Designing a nanobody against an archaeal AsnC/Lrp protein

The target is an archaeal transcription regulator, an AsnC/Lrp ligand binding domain-containing protein, and its sequence, possibly a single domain, is: MQSGISVFIGAVTDEKIKTANIVASIRPVKGVKTIYELTGTLDLLIFAQSDSLHEINNLVEAVRACGGVKETTTYIVLESTENKQ

The binder is a nanobody (VHH) that starts as: QVQLQESGGGLVQAGGSLRLTCALSERISNLYVMGWFRQPPGKEREFVASLNIAEGITHYTDSVKGRFTISRDNAENTLYLQMNSLKTEDTAVYYCAALLYDRSTGTVSLLYWGQGTQVTVSS

In silico complex, binder last:
């Protein structure tokens, strides 16, 4: 069941740490739904959901505390459009 | 209820050392990660260091690597941050943080923060 606010967290990771280990450390964080490993300037894109903006901040801080994440950028989802084909 | 209390901050000259202590109010069996963040004057709070409890693996932000050491005393329920070769840009309020497993769901959710301790590095 979707609740509250959806966010994407873009992350740049420490290249000296195996990405799989970083992903594993983030997976148990409450609210994290999907972790995408990307090509390009970001290394991870994390889809997460939370009940409030306050909890979003806590979620982002928890992701950073798991280690191996050098920078994060939080994108609050304002609206989504599903292409049902 | 878990409470975190930092201590050990103060005024120090550049090149000096300080040891920060974070005391937990009780022994906690469901710790996932403990760490330190800092908030420099006029800036957002930033990650400094963390310790994964189960694996003992540490992480540091680039600017403190080789100068800061995070460690933990399980018997005393205490987290430390040893800060050596301090620089003026290390001036900040330092916060201790703890992530816990939620035993009912198996997820990590219970992020706790201390009140912060001021570290001021003068030239």
């Amino acid at each position: 069941m979707q609740s509250g606010i959806s966010v994407f967290i873009g992350a740049v990771t420490d290249e000296k740490i195996k990405t799989a280990n970083i992903v594993a450390s983030i997976r148990p964080v409450k609210g994290v739904k999907t972790i995408y490993e990307l090509t390009g300037t970001l290394d991870l894109l994390i889809f997460a959901q939370s009940d409030s903006l306050h909890e979003i901040n806590n979620l982002v801080e928890a992701v950073r505390a798991c280690g191996g994440v050098k920078e994060t950028t939080t994108y609050i989802v304002l609206e989504s459009t599903e292409n049902k084909q | 209820q878990v409470q975190l209390q930092e201590s050990g901050g103060g005024l120090v000259q550049a090149g000096g050392s300080l040891r920060l202590t974070c005391a937990l109010s009780e022994r906690i069996s469901n710790l996932y990660v403990m760490g330190w963040f800092r908030q420099p004057p006029g800036k957002e709070r930033e990650f400094v260091a963390s310790l994964n409890i189960a694996e003992g693996i540490t992480h540091y932000t680039d600017s403190v690597k080789g100068r800061f050491t995070i460690s933990r005393d399980n018997a005393e329920n205490t987290l430390y941050l040893q800060m050596n070769s301090l620089k003026t840009e290390d001036t900040a309020v330092y916060y201790c943080a703890a992530l816990l497993y939620d035993r009912s769901t198996g997820t990590v959710s219970l992020l706790y923060w201390g009140q912060g301790t001021q570290v001021t590095v003068s030239s």

Every verdict on binding here comes from a computed assessment of a predicted structure, so neither structures nor outcomes are measured. Residues are numbered sequentially along each chain, not by an antibody scheme.

The site combines a helical surface, including target E61, A62, R64 and A65, with loops carrying D14, I17, P28, K30 and G67. In the starting model, binder V33, F37, F47 and L99 gather around the small target A65, and binder S50 hydrogen bonds to its backbone. Binder Y32 and V108 meet the target near P28, while framework residues R45 and K65 form salt bridges with target E61 and D14, respectively. Each mutant is made from the current lead, the best design so far, which at first is the starting nanobody.

Binder S50, in CDR2, bonds to the backbone of target A65, and L99, in CDR3, rests against target A62 and A65. Following S50P and L99H, how does the binder compare with the current lead? It is predicted to bind far worse, and no reliable pose emerges. Proline has no hydroxyl to offer and histidine is more polar than leucine, so either change could be responsible. Neither is kept.

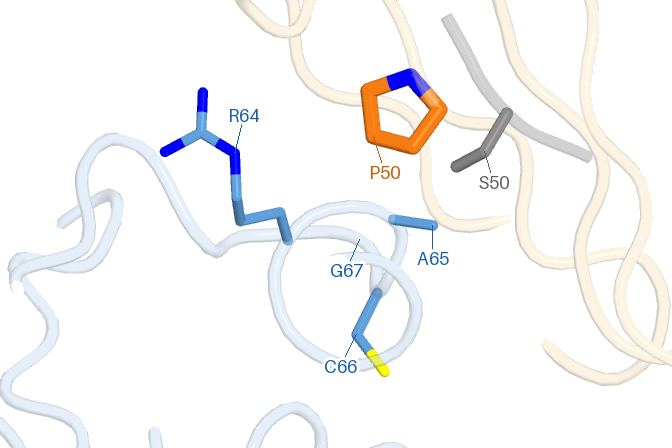
S50P is shown beside target R64, A65, C66 and G67, with the old side chain gray, the new one orange and the target's residues blue. Here and below, any dashes link polar atoms that lie close in one sampled model; the discussion ignores those that don't recur across predictions.

Binder I57, in CDR2, has no lasting contact with the target, whereas V108, in CDR3, pairs its backbone with target P28 and K30 and leans on P28. If I57L and V108P were adopted, would they be worth keeping? No, predicted binding declines sharply, and the binder's placement becomes uncertain. Proline lacks the amide hydrogen used in backbone pairing, which makes V108P the likelier cause, though it is not tested alone.

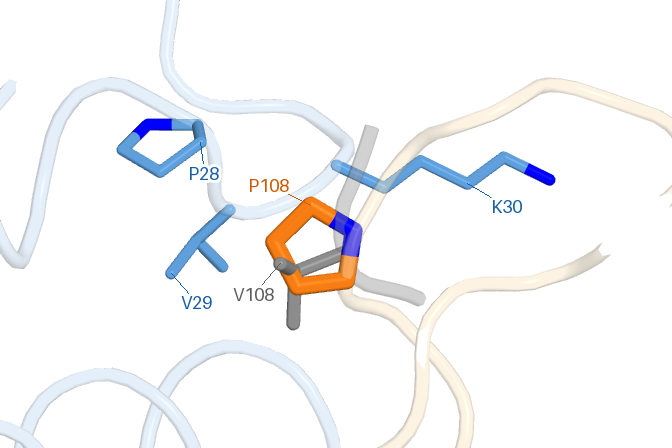
V108P is shown with target P28, V29 and K30.

In CDR2, binder T58 makes no consistent contact, and H59 lies against target G67. Do T58P and H59F together raise, lower or preserve binding? They preserve it in the prediction, and the current lead stays. F59 spreads over target I17, G67 and G68, and binder D62 gains a salt bridge to target K70. Added contacts, then, need not add up to a better design.

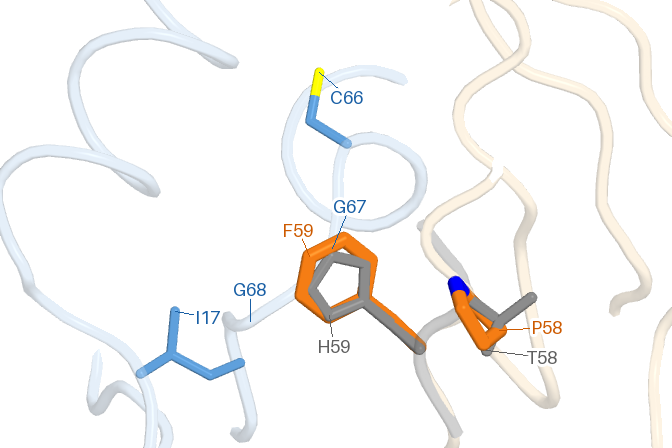
H59F and T58P are shown with target I17, C66, G67 and G68.

Binder Y32, in CDR1, hydrogen bonds to the backbone of target S25 and sits against P28. Is the Y32F mutant a stronger binder? No, it is predicted to be much weaker, with no dependable pose, and is dropped. Phenylalanine keeps the ring and removes only the hydroxyl, which suggests that the bond to S25 helps anchor the binder.

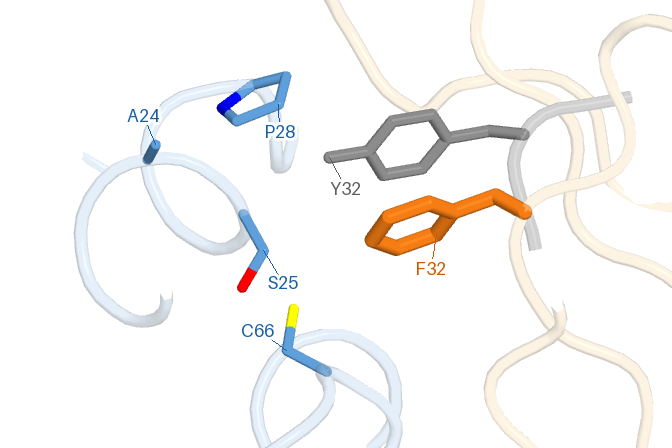
Y32F is shown with target A24, S25, P28 and C66.

Binder V33, in CDR1, touches target A65, and L99 touches both A62 and A65. Does a mutant with V33I and L99W retain, exceed or fall short of the current lead's binding? It falls short in the model and is set aside. I33 now also reaches target C66, and W99 reaches target E61. Binder S50 settles against A65, and H59 bonds to the backbone of target V69. These gains do not explain the decline, although extra bulk may fit poorly against the helix.

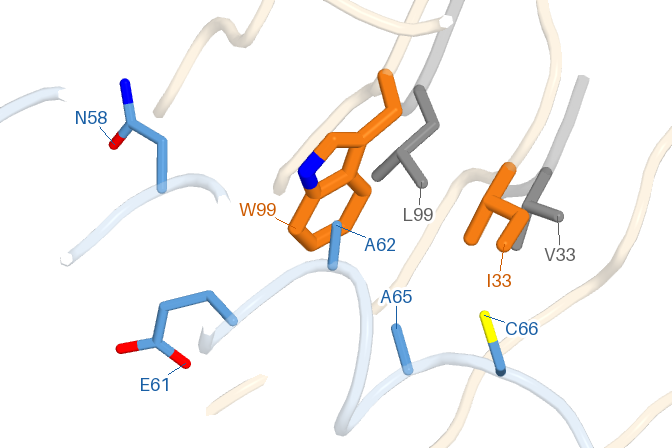
L99W and V33I are shown with target N58, E61, A62, A65 and C66.

Return to binder Y32, with its hold on target S25 and P28, and add I53, a CDR2 residue with no regular target partner. Following Y32H and I53V, how does the binder compare? It is predicted to bind worse, so the current lead stands. H32 keeps the bond to the S25 backbone but rests on S25 instead of P28. Binder H59 picks up target I17 and V108 picks up target V29, while F47 loses target A65. A pose survives here, unlike with phenylalanine, which supports a role for the hydrogen bond. The shorter ring may account for the decline, but I53V cannot be excluded.

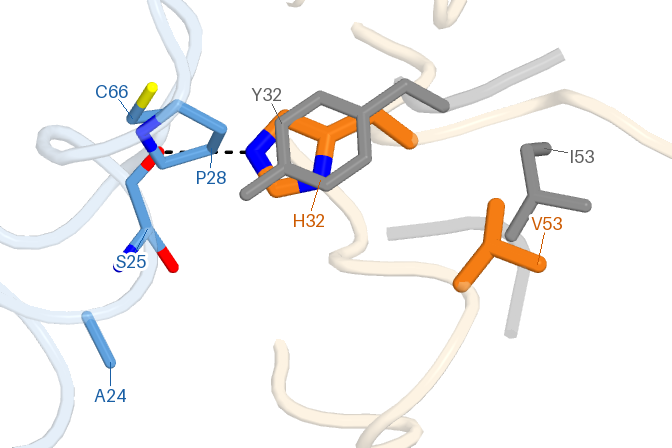
Y32H and I53V are shown with target A24, S25, P28 and C66.

Within CDR3, binder L99 covers target A62 and A65, and V108 runs along target P28 and K30. Would L99Y and V108Y be worth keeping? No, computed binding falls steeply, and the model cannot place the binder with confidence. Tyrosine may be too large at either position, and this pair cannot tell us which.

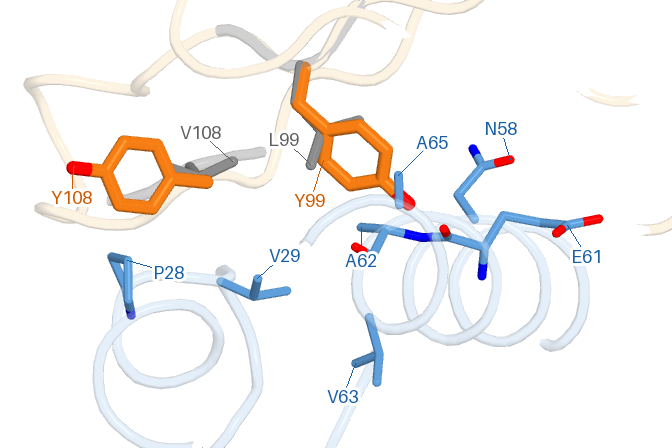
V108Y and L99Y are laid onto the earlier design's pose, near target P28, V29, E61, A62 and A65.

Now take binder V108 alone, its backbone bonded to target P28 and K30 and its side chain on P28. Does V108M raise, lower or preserve binding? It lowers predicted binding greatly, leaves no trustworthy pose, and is discarded. Methionine can make the same backbone bonds, so side-chain shape probably matters. Short, branched valine favors an extended backbone and may hold this segment in register with the target loop.

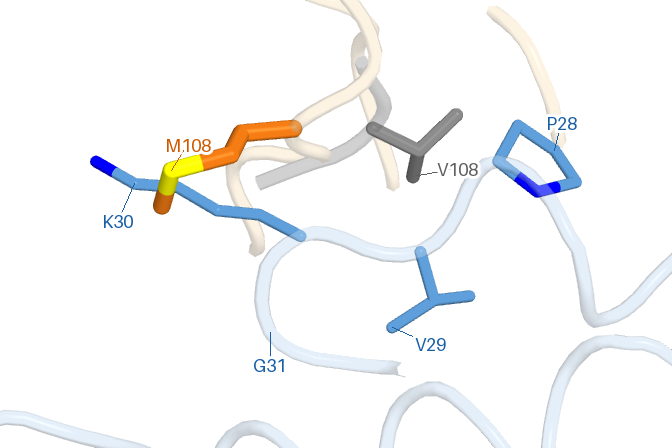
V108M is laid onto the earlier design's pose, beside target P28, V29, K30 and G31.

Next along CDR3, binder S109 lies against target K30. Is the S109G mutant a stronger binder? No, it is expected to be far weaker, its pose is uncertain, and serine stays. Glycine removes the side chain and frees the backbone, which might unsettle the pairing made by neighboring V108.

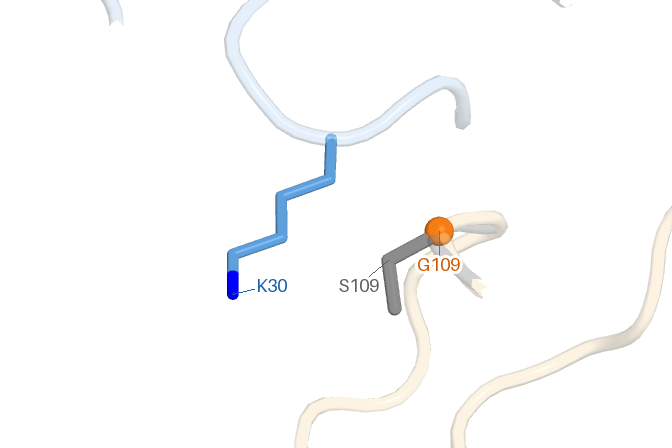
S109G is shown with target K30.

Stay with binder S109 and its contact with target K30. Does S109K retain, exceed or fall short of the current lead's binding? It falls far short in the prediction, with no settled pose, and is not kept. Repulsion between lysines is plausible, but charge cannot explain the glycine result. A broader reading is that serine suits the local shape of the loop.

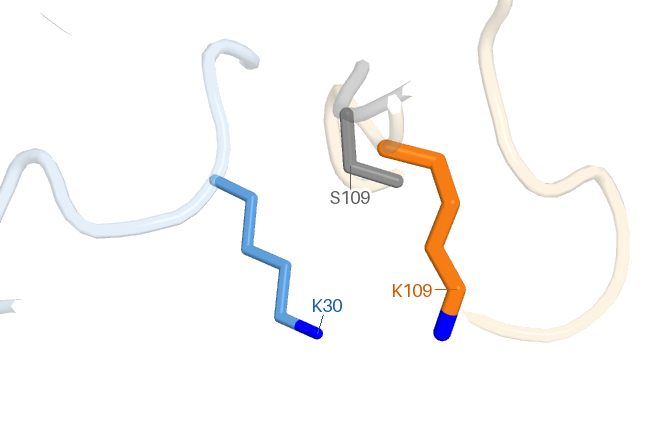
S109K is laid onto the earlier design's pose, next to target K30.

Binder Y32 engages target S25 and P28, while L99 meets target A62 and A65. Following Y32I and L99Y, how does the binder compare? It is modelled as binding far worse, without a credible pose, and both changes are dropped. Isoleucine, like phenylalanine, offers no side-chain bond to S25. That could be enough, so we learn little about Y99 itself.

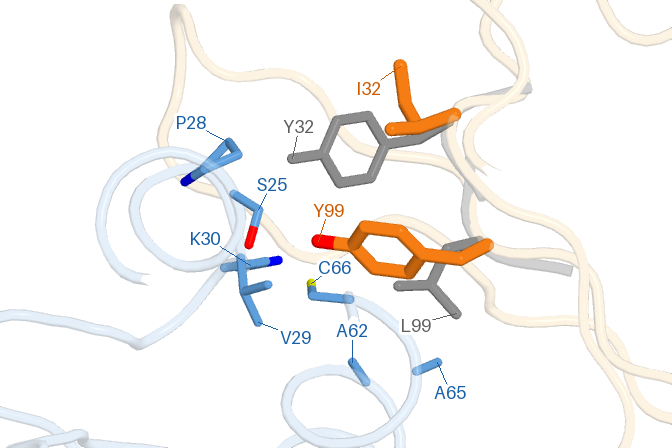
L99Y and Y32I are laid onto the earlier design's pose, near target S25, P28, A62 and A65.

Binder L99 sits on target A62 and A65, and L111, also in CDR3, only grazes target N58, E61 and A62. Would L99I and L111K be worth keeping? No, predicted binding drops heavily, and no clear pose remains. Lysine might look a good partner for E61, but it could put a charge where a nonpolar side chain is needed. The altered branching at position 99 may also contribute.

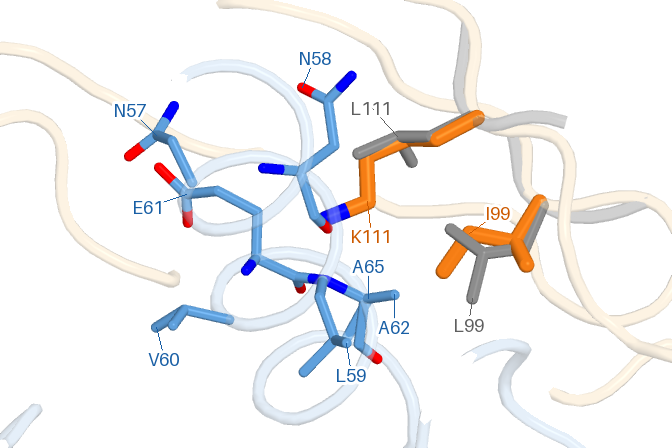
L99I and L111K are laid onto the earlier design's pose, near target N58, E61, A62 and A65.

Binder V33 belongs to the cluster around target A65. Does V33Y raise, lower or preserve binding? It lowers computed binding severely, leaving the pose in doubt, so valine stays. An alanine lets a partner come very close to the helix, and a tyrosine ring probably obstructs that approach.

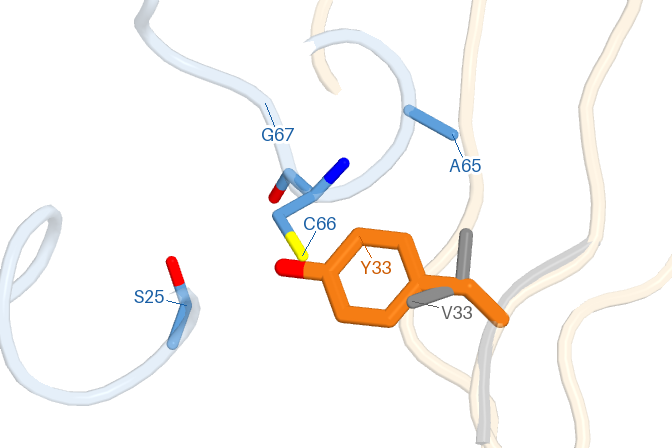
V33Y is laid onto the earlier design's pose, near target S25, A65, C66 and G67.

Consider binder S109 again, beside target K30. Is the S109Y mutant a stronger binder? No, it is predicted to be much weaker, cannot be placed reliably, and is set aside. Glycine, lysine and tyrosine all fare badly, suggesting that a small polar residue supports this loop. The K30 contact alone does not explain such sensitivity.

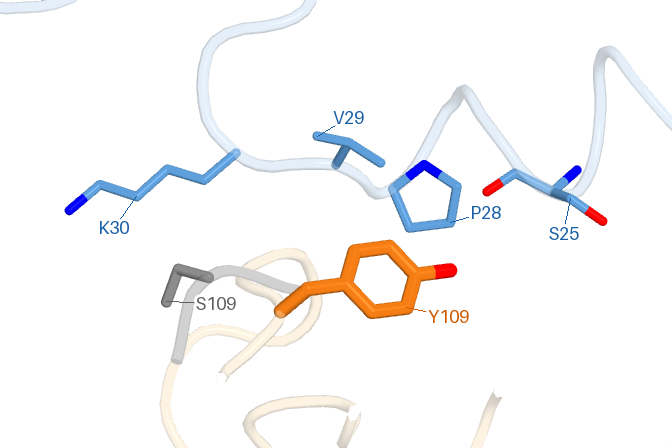
S109Y is shown with target S25, P28, V29 and K30.

Neither N52 nor T58, in the binder's CDR2, touches the target consistently. Does a mutant with N52L and T58P retain, exceed or fall short of the current lead's binding? It exceeds it in the prediction and becomes the current lead. L52 rests on target C66, binder S50 now presses against target A65, and P58 still has no stable partner. Leucine may supply a useful nonpolar surface and proline may stiffen the loop, but neither change is isolated, so the credit belongs to the pair.

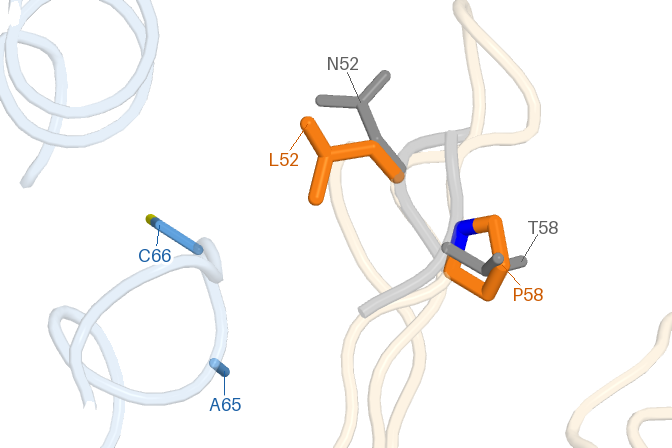
N52L and T58P are shown with target A65 and C66.

In this new lead, binder L99 lies against target A62. Following L99N, how does the binder compare? It is predicted to bind better, and the change is carried forward. N99 only brushes A62, while binder L110 gains contact with target E55, N58 and L59. Binder T107 and S109 let go of target K30, and L111 no longer packs against target N58. A smaller, polar residue at 99 may let CDR3 resettle with L110 on the helix, so the benefit seems to arise away from the changed side chain.

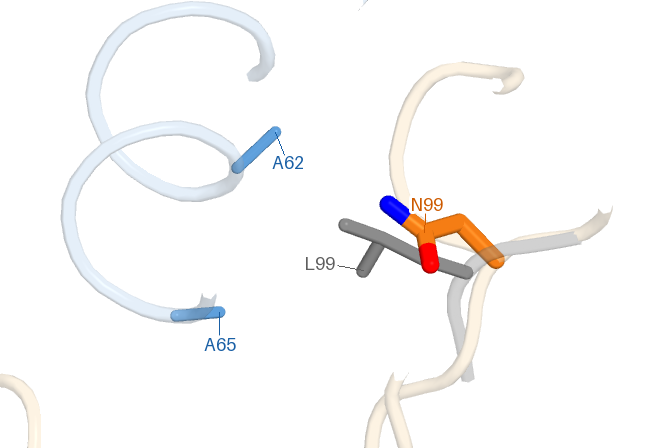
L99N is shown with target A62 and A65.

Binder S50 now both touches target A65 and bonds to its backbone. Would S50F be worth keeping? No, modelled binding declines drastically, and no convincing pose is found. Phenylalanine removes the hydroxyl and adds a large ring in what is probably a tight space. The earlier mutant containing S50P is consistent with a need for that hydroxyl.

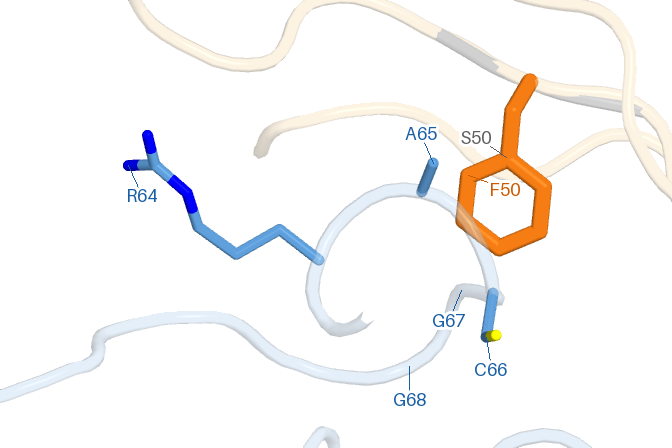
S50F is laid onto the earlier design's pose, near target R64, A65, C66, G67 and G68.

Binder H59 still lies against target G67. Does H59F raise, lower or preserve binding? It raises predicted binding and joins the current lead. F59 keeps G67 and adds target I17, while binder L52 loses target C66. A nonpolar ring plausibly suits the isoleucine and the exposed glycine backbone. Recall that H59F with T58P made little difference in the starting design, so its value appears to depend on the surrounding sequence.

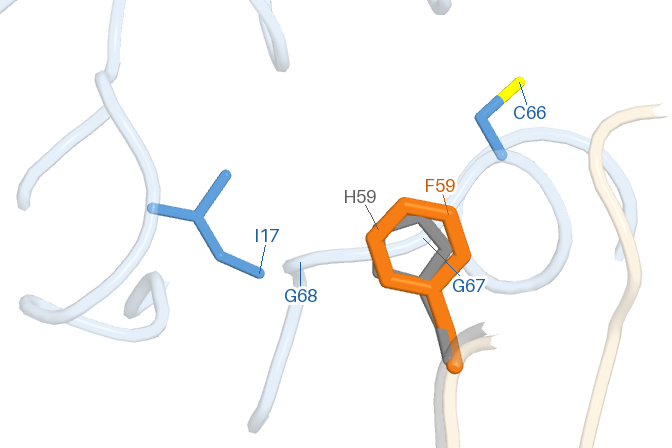
H59F is shown with target I17, C66, G67 and G68.

Binder L111 now bonds through its backbone to target N58 and lies across target E61, A62 and A65. Is the L111S mutant a stronger binder? No, it is predicted to be far weaker, with no secure pose, and leucine stays. Serine could still make the backbone bond, so the missing nonpolar side chain is the likely cause. That also fits the earlier mutant containing L111K.

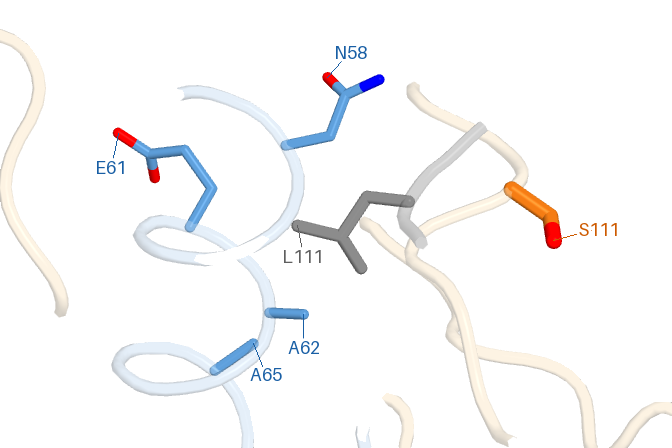
L111S is shown with target N58, E61, A62 and A65.

The best design overall carries N52L, T58P, H59F and L99N. It has a confidently modelled interface and is predicted to bind far better than the starting nanobody. Its sequence is: QVQLQESGGGLVQAGGSLRLTCALSERISNLYVMGWFRQPPGKEREFVASLLIAEGIPFYTDSVKGRFTISRDNAENTLYLQMNSLKTEDTAVYYCAANLYDRSTGTVSLLYWGQGTQVTVSS

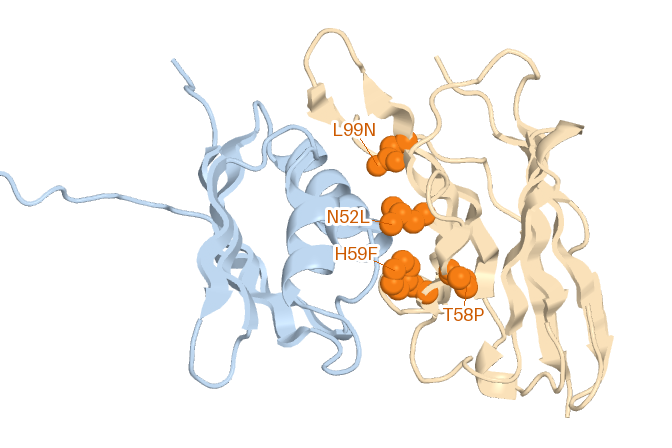
The whole final complex is shown with the target pale blue, the binder pale orange and the side chains that differ from the start as orange spheres.

So what does this target want from a binder? The predictions favor a close, largely nonpolar fit around target A65, supplied by binder V33, F37, F47 and L111, with a small S50 bonding to the target backbone. Near target P28, they favor tyrosine at binder position 32, offering both a ring and a hydrogen bond to target S25, and a compact valine at 108, pairing its backbone with the target loop. Serine is preferred at 109 in the starting design, although its direct contact later disappears. The salt bridges from binder R45 and K65 and the contact of W113 with target E61 are present at both start and finish, but like F37 and F47, these residues are never varied.

The predictions also favor phenylalanine at 59 against target I17 and G67, the L52 and P58 pair in CDR2, and asparagine at 99, which appears to let binder L110 reach the helix. They argue against large rings at 33 or 50, losing the hydrogen bond at 32, lengthening the side chain at 108, and making 111 polar. A new contact is best judged by how the whole modelled interface responds, since extra contacts can accompany a worse design and a loosened one can accompany a better design.